Researcher: The target is a bacterial MepB domain containing protein.

Target sequence: MSPTLERIQTKLYGPSGLILSHYENEKEGRIYEACQFYLNEARIICRTAKITPKKIGQFVTFWNRNSVGVTQPFSYADAFDFYVINVAKGEQLGQFVIPKTVGISKGLIATDSKAGKRGFRVYPPWDCPTSNQAKRTQLWQLNYFIPVAEVVDTELVNALYS

Starting nanobody sequence: EVQLVESGGGLVQPGGSLTLSCAASGSISDILYMAWYRQAPGKKRELVAGITYDGRTDYADSVKGRFTISRDNAKNSVYLQMNSLRAEDTAVYYCAVELEDIDPPEHWGQGTLVTVSS

Folding the sequences together gives this model.
């Protein structure tokens, strides 16, 4: 388990009564610390986003391979409840908790009529995007953001993971 | 508006080589996935090769070891190096891209013809 996820478990999940189980590293996506696990009964697809040098925000990929080995976005038919994205910058740490239904409505997760996305950018509150499109993206994403600080809002954590 | 321009198609002898290129222009966000598909007369369009933002590649079994996909993010371009060409590689080749901040995310080029014949 990555050092980032160990901090999240200690600071966020433990105090909030969320029990991490069935942890599994994914075979591909090591650069994004790709893994899956349960929090209580919720099934999590987890990543750690990367800061990129040329654009504000942090980039993350979410894809698997179909039966013939070709990459594809996760789909509505895949068994999971949340996309979870850890973000860090210096001493700042936080987590986006995106319900599958929100990922579908935002076009991140594939359906029969929408292709989904293999990757996307996230904007924690410490990133200040300049384009109107990125600002609108940050606005909706921040509804699903948990800061990881000395004192954690456990009511918020349980609300987002419910 | 996003425009995809394919080039590099043409007539080549069996065993020969071609390089296809596709340049994306217009209101471009980052390109999450770039791919080449092909369609021969009377056949379904099939994936030939694809490349993700972080450089992972997909290849159809029929082209593995002969074709190489690459991308140049600075030029928003994808390339398909086709070596050891065979008659069965004859098709119209289409560039497709998946864009980060555009809905719908998929965009297609108009195609470039590759003919492998004596």
């Amino acid at each position: 388990m990555s050092p980032t996820l160990e901090r999240i478990q200690t600071k966020l999940y433990g105090p909030s009564g969320l029990i991490l189980s069935h942890y599994e590293n994914e075979k591909e996506g090591r650069i994004y610390e790709a893994c899956q696990f349960y929090l209580n009964e919720a099934r999590i697809i987890c990543r750690t986003a990367k800061i990129t040098p040329k654009k504000i925000g942090q980039f993350v990929t979410f894809w698997n391979r179909n039966s013939v080995g070709v990459t594809q976005p996760f789909s509505y038919a895949d068994a999971f409840d949340f996309y979870v994205i850890n973000v860090a910058k210096g001493e700042q740490l936080g987590q986006f908790v995106i319900p599958k239904t929100v990922g579908i409505s935002k076009g991140l997760i594939a359906t029969d009529s929408k292709a989904g996305k293999r990757g996307f950018r996230v904007y924690p509150p410490w990133d200040c995007p300049t384009s109107n499109q990125a600002k609108r993206t940050q606005l909706w994403q921040l509804n699903y953001f948990i800061p990881v600080a000395e004192v954690v809002d456990t009511e918020l954590v349980n609300a987002l993971y419910s | 508006e996003v425009q995809l321009v394919e080039s590099g198609g043409g007539l080549v002898q069996p065993g020969g080589s071609l390089t296809l290129s596709c340049a994306a222009s217009g209101s471009i966000s980052d390109i999450l996935y770039m791919a080449w598909y092909r369609q021969a007369p009377g056949k379904k369009r099939e994936l030939v090769a694809g490349i993700t933002y972080d450089g992972r590649t997909d290849y159809a079994d029929s082209v593995k070891g002969r074709f190489t996909i690459s991308r140049d993010n600075a030029k928003n371009s994808v390339y398909l190096q086709m070596n050891s060409l065979r008659a069965e590689d004859t098709a119209v080749y289409y560039c497709a891209v998946e864009l980060e901040d555009i809905d719908p995310p998929e965009h297609w080029g108009q195609g470039t013809l590759v003919t492998v014949s004596s």

Modeller: All structures and binding outcomes here are predictions, with no measurements behind them.

Researcher: Numbering each chain sequentially, if the nanobody acquires Y53F, which way does binding move?

Modeller: Upward, by prediction, so this becomes the parent sequence. Both rings at this CDR2 position rest against target F59. The contacts don't explain the gain, though shedding the hydroxyl may suit that nonpolar neighbour.

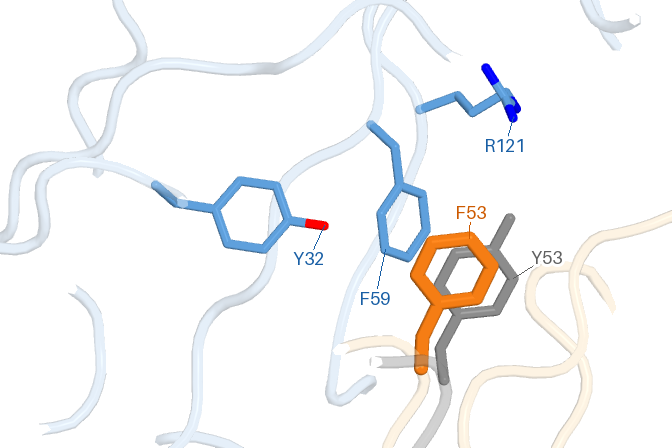
Y53F near target Y32, F59 and R121, with the old side chain gray, the new one orange and target residues blue. Dashes in these pictures mark polar contacts in a single prediction; the text follows the consensus of the predictions, so the two can differ.

Researcher: Does E98D retain, exceed or fall short of the parent sequence's binding?

Modeller: It is predicted to fall far short. In CDR3, E98 forms a salt bridge with target R118 and hydrogen bonds to its backbone. With aspartate, no reliable binding arrangement emerges. The charge is the same, so the shorter reach probably matters.

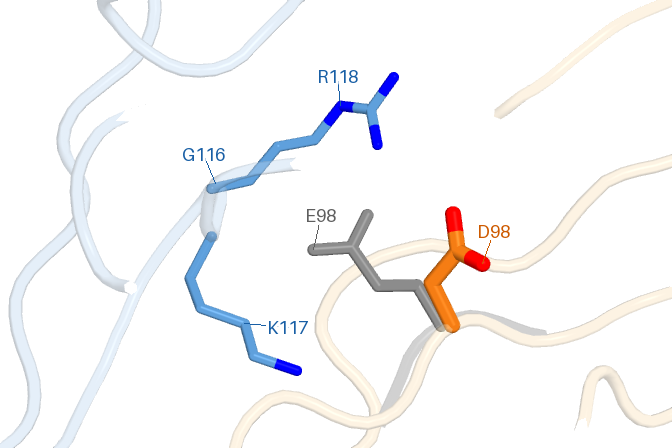
E98D laid onto the parent's pose, beside target G116, K117 and R118.

Researcher: Does L32F sacrifice binding strength?

Modeller: Yes, much of the predicted strength goes. L32 in CDR1 nestles against target F59, K117 and G119, whereas the phenylalanine design cannot be placed with confidence. A rigid ring may be too bulky for that space.

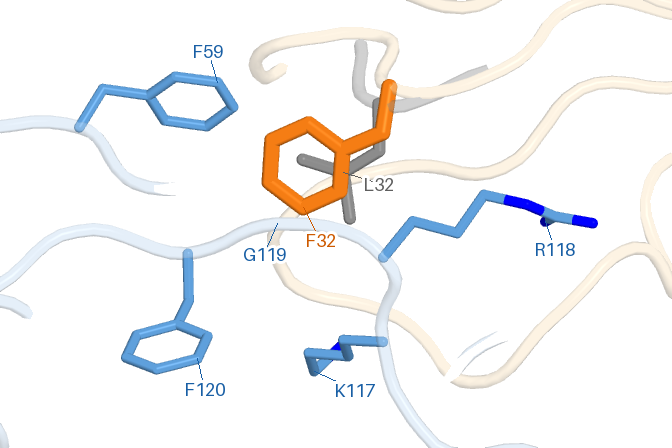
L32F among target F59, K117, R118, G119 and F120.

Researcher: Suppose someone swaps in D30S. Is that an upgrade?

Modeller: No, a predicted downgrade. D30 in CDR1 makes salt bridges with target K55 and R121, while serine holds no lasting contact, which suggests the negative charge matters. CDR3 contacts also change: binder D103 gains a salt bridge with target K117, but E100 loses its hydrogen bond to the backbone of target R121.

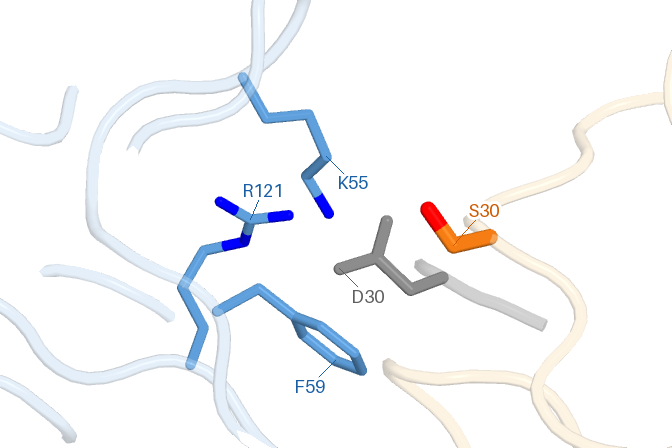
D30S beside target K55, F59 and R121.

Researcher: Would you keep the D58P design or drop it?

Modeller: Drop it; modelled binding suffers badly. D58 in CDR2 pairs with the charge of target R65, lies against V70 and T71, and hydrogen bonds to T71's side chain and backbone. Proline leaves the pose uncertain. It cannot supply those polar bonds and may also distort the binder's backbone.

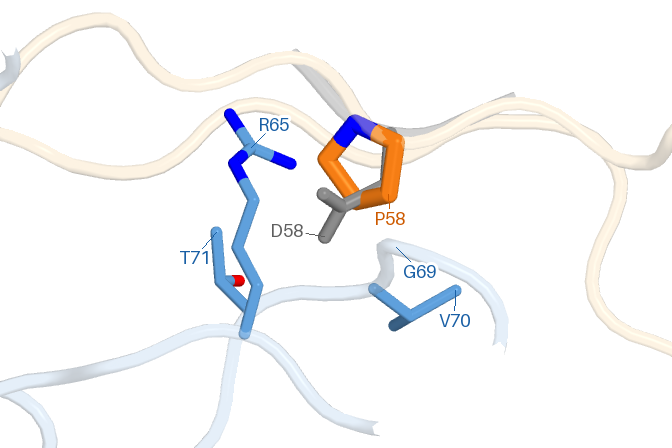
D58P laid onto the parent's pose, near target R65, V70 and T71.

Researcher: Weaker or stronger: the binder with T52S?

Modeller: Neither; predicted binding is about level, and the parent sequence stays. T52 in CDR2 leans on target T71, a contact serine doesn't sustain. Elsewhere, some polar bonds disappear, including binder D30's salt bridge to target R121, while F53 and E100 gain packing against target T61 and F59, respectively. These changes may offset each other.

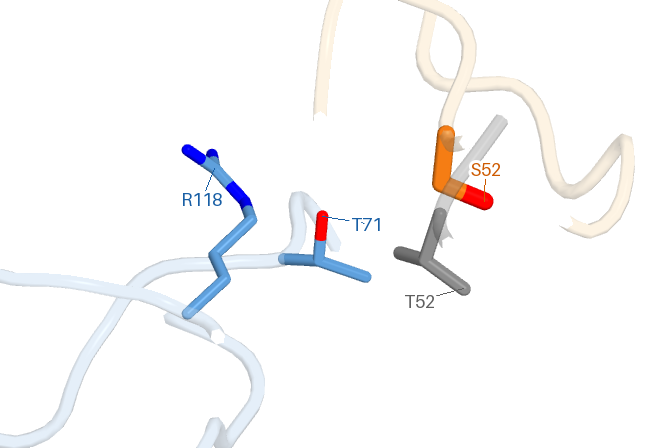
T52S beside target T71 and R118.

Researcher: If that position acquires tyrosine instead, T52Y, where does binding go?

Modeller: Sharply downward, the prediction says. Threonine's contact with target T71 gives way to a complex with no dependable arrangement. Since serine is tolerated, the likely problem is a lack of room for the ring.

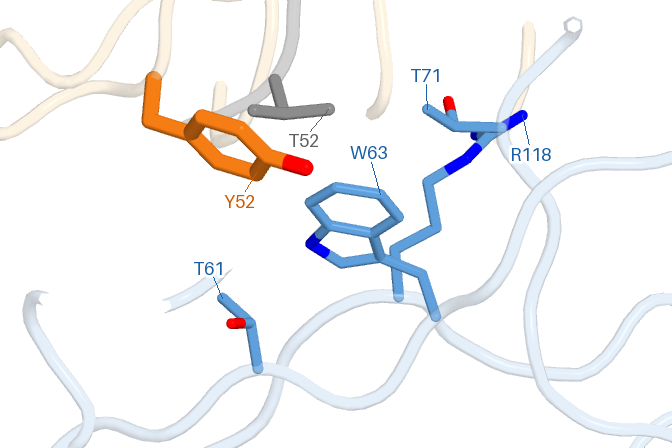
T52Y among target T61, W63, T71 and R118.

Researcher: Does R56W match, exceed or fall short of the parent sequence?

Modeller: It exceeds it in predicted binding and is carried forward. R56 in CDR2 lies against target W63 and hydrogen bonds to the backbone of target E28. Tryptophan gives up that bond but packs against both residues, so a broad aromatic face seems to suit this patch.

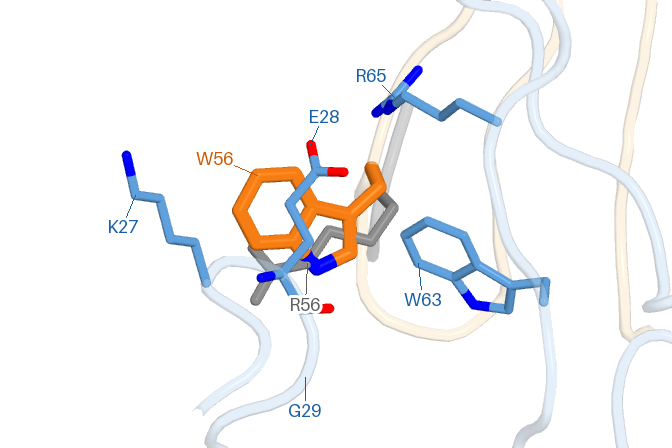
R56W near target E28, W63 and R65.

Researcher: Does P104L cost any binding strength?

Modeller: No, predicted strength improves, and the substitution joins the parent sequence. P104 in CDR3 has no stable target contact, and leucine only grazes target K117. Nearby, binder L99 and D101 replace E100 in making backbone hydrogen bonds to K117, and binder I102 gains contact with target G107. The benefit may be indirect, with the loop settling differently.

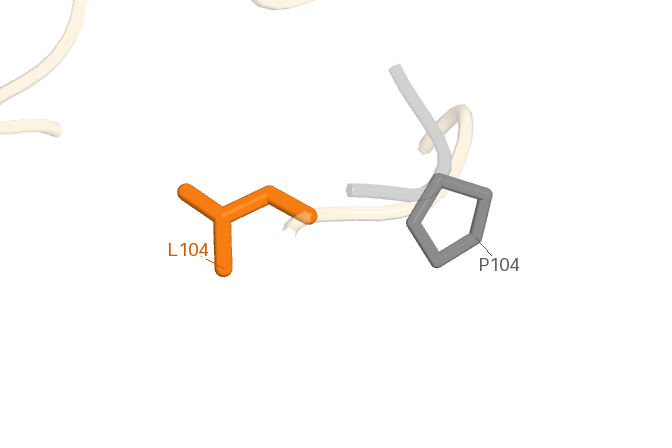
P104L, with no target residue close enough to be drawn.

Researcher: Suppose E100M goes in. Would that upgrade binding?

Modeller: No, it is a large computed downgrade. E100 in CDR3 sits against target F120 and R121 and hydrogen bonds to R121's backbone. Methionine keeps the packing and adds target F59, but loses the bond. Extra nonpolar contact apparently cannot replace a carboxylate in these basic surroundings.

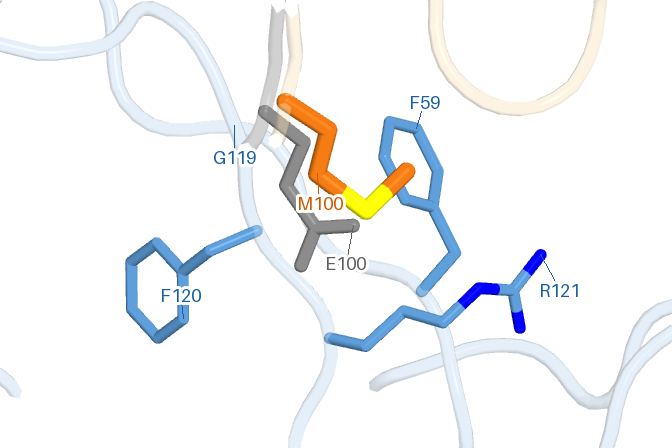
E100M beside target F59, F120 and R121.

Researcher: Keep or drop D54L?

Modeller: Drop it; expected binding falls steeply. D54 in CDR2 touches target I31 and Y32 and hydrogen bonds to Y32. The leucine design finds no convincing pose, perhaps because this spot needs a compact polar group.

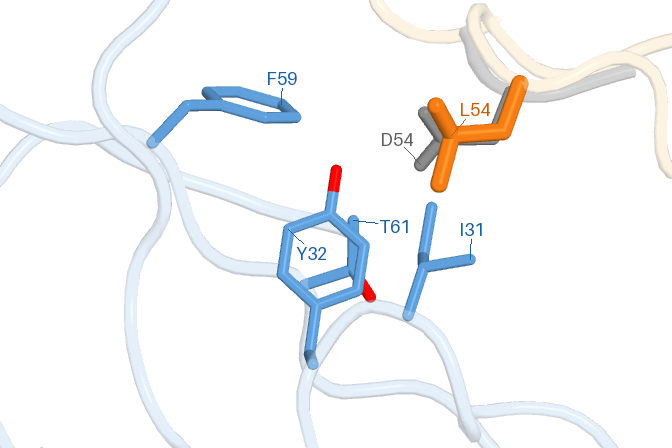
D54L laid onto the parent's pose, near target I31, Y32, F59 and T61.

Researcher: Is the binder weaker or stronger with L104D?

Modeller: Weaker, as modelled. Both side chains only brush target K117. Binder E100 gains a salt bridge with target K55, but I102 loses its packing against target G107 and K117. Leucine may be better at keeping this stretch of CDR3 in place.

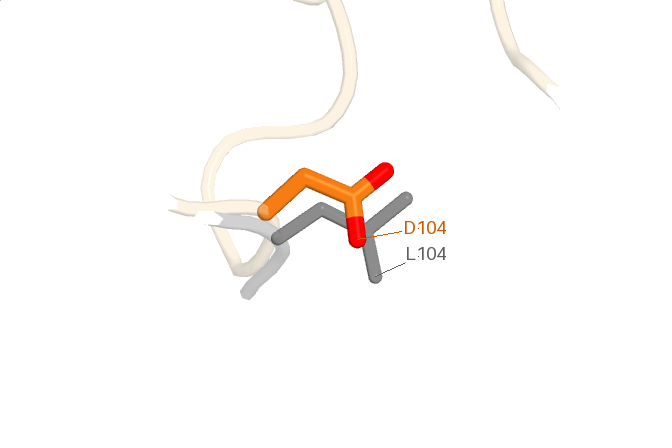
L104D, with no target residue near enough to show.

Researcher: If the parent sequence takes on L32H, which direction does binding move?

Modeller: Far downward, by prediction. Histidine keeps leucine's contact with target F59 but loses K117 and G119. The binder shifts, and among other changes, target R121 trades its salt bridge with binder D30 for one with E100. Together with L32F, this suggests rings fit here less well than a branched aliphatic side chain.

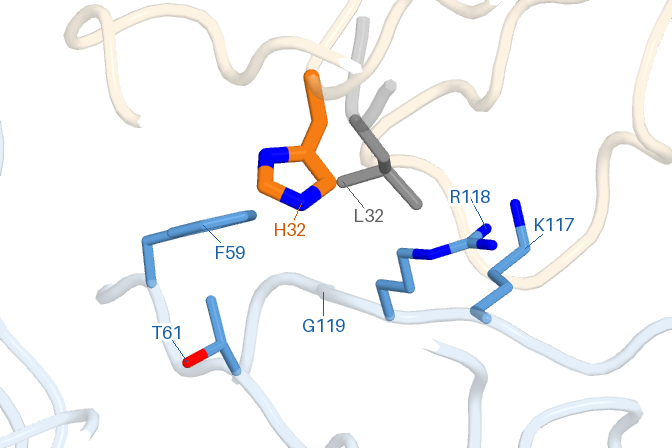
L32H among target F59, K117, R118 and G119.

Researcher: On the current parent sequence, does E98D retain binding, exceed it or fall short?

Modeller: Again it falls far short in the prediction. Glutamate packs against target K117 and R118 and bonds with R118, while aspartate holds nothing consistently. The binder moves, and its L32 loses target K117 and G119. The substitutions adopted since the earlier E98D design don't appear to relax the need for reach.

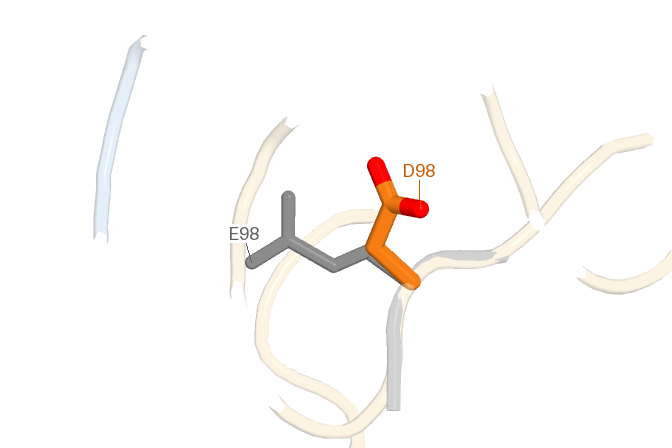
E98D, with the parent binder laid onto the new pose and no target residue close enough to be drawn.

Researcher: Does D54Y sacrifice strength?

Modeller: Yes, computed strength drops heavily. Like aspartate, tyrosine contacts target I31 and Y32 and hydrogen bonds to Y32. However, the pose changes, separating binder D30 from target K55, L32 from target K117, and T52 from target T71. Accommodating the larger residue seems to cost contacts elsewhere.

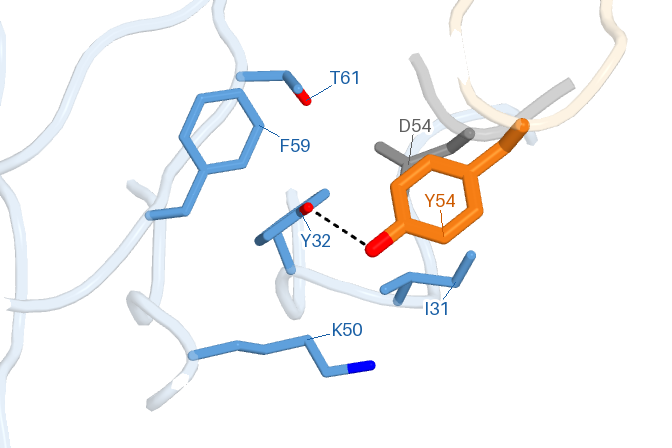
D54Y near target I31, Y32, K50, F59 and T61.

Researcher: Would swapping in Y33E be an upgrade?

Modeller: No, a severe predicted downgrade. Y33 in CDR1 lies against target R118, and with glutamate no trustworthy pose emerges. An acid might look like a natural partner for arginine, but the ring's flat surface probably matters more, especially as binder E98 already pairs with that charge.

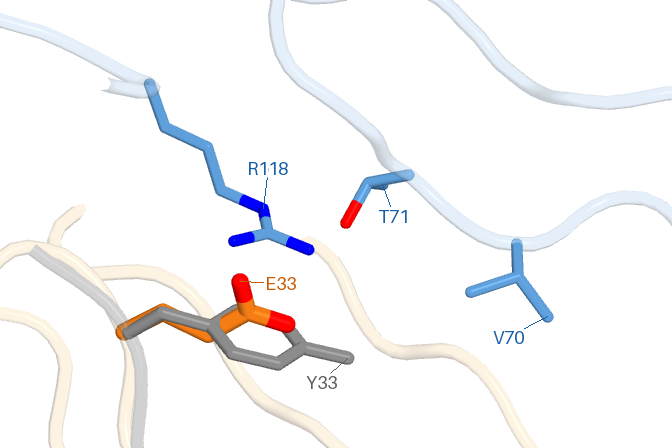
Y33E laid onto the parent's pose, beside target V70, T71 and R118.

Researcher: Would you keep L104W or drop it?

Modeller: Drop it; predicted binding suffers. Tryptophan, like leucine, makes only glancing contact with target K117, so the contacts don't explain the loss.

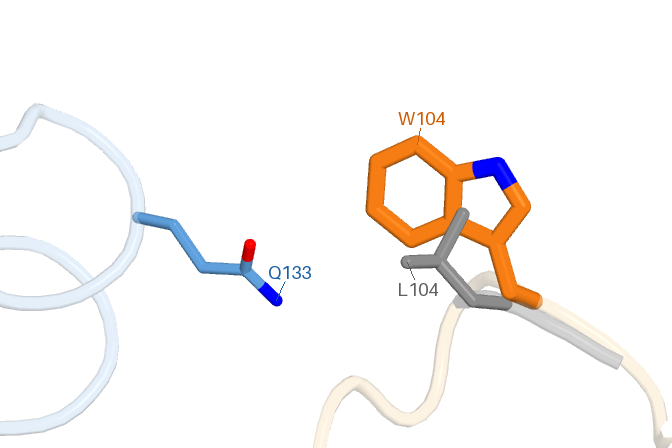
L104W near target Q133.

Researcher: Which design ranks highest overall?

Modeller: The one combining Y53F, R56W and P104L. Its predicted binding is far better than the starting nanobody's, and its interface is modelled with confidence.

Final sequence: EVQLVESGGGLVQPGGSLTLSCAASGSISDILYMAWYRQAPGKKRELVAGITFDGWTDYADSVKGRFTISRDNAKNSVYLQMNSLRAEDTAVYYCAVELEDIDLPEHWGQGTLVTVSS

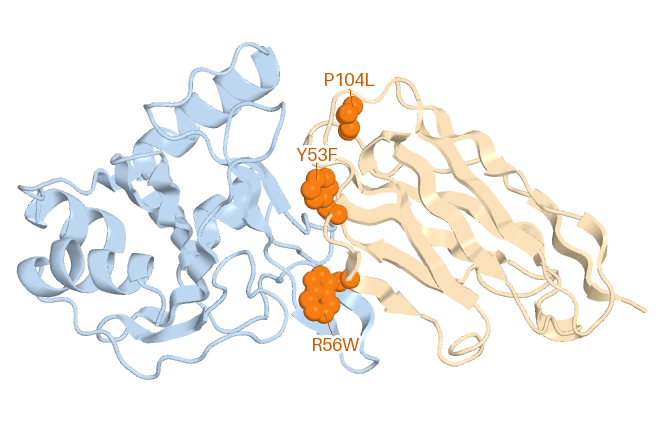
The final complex, with the target pale blue, the binder pale orange and the side chains changed by Y53F, R56W and P104L as orange spheres.

Researcher: What does this target want from a binder?

Modeller: The predictions favor well-placed acids facing its basic residues: binder D30 at target K55 and R121, D58 at target R65, E98 at target R118, and E100 at the backbone of target R121. Around these, they favor fitted nonpolar and aromatic surfaces: binder L32 and F53 against target F59, Y33 against target R118, and W56 against target E28 and W63. On the binder, position 52 does best small, as threonine or serine, and 54 as aspartate. Leucine is the best of the residues compared at 104, possibly through its effect on CDR3.

The predictions argue against removing those acids, shortening E98, putting rings at 32 or 52, enlarging 54, or trading the ring at 33 for a negative charge.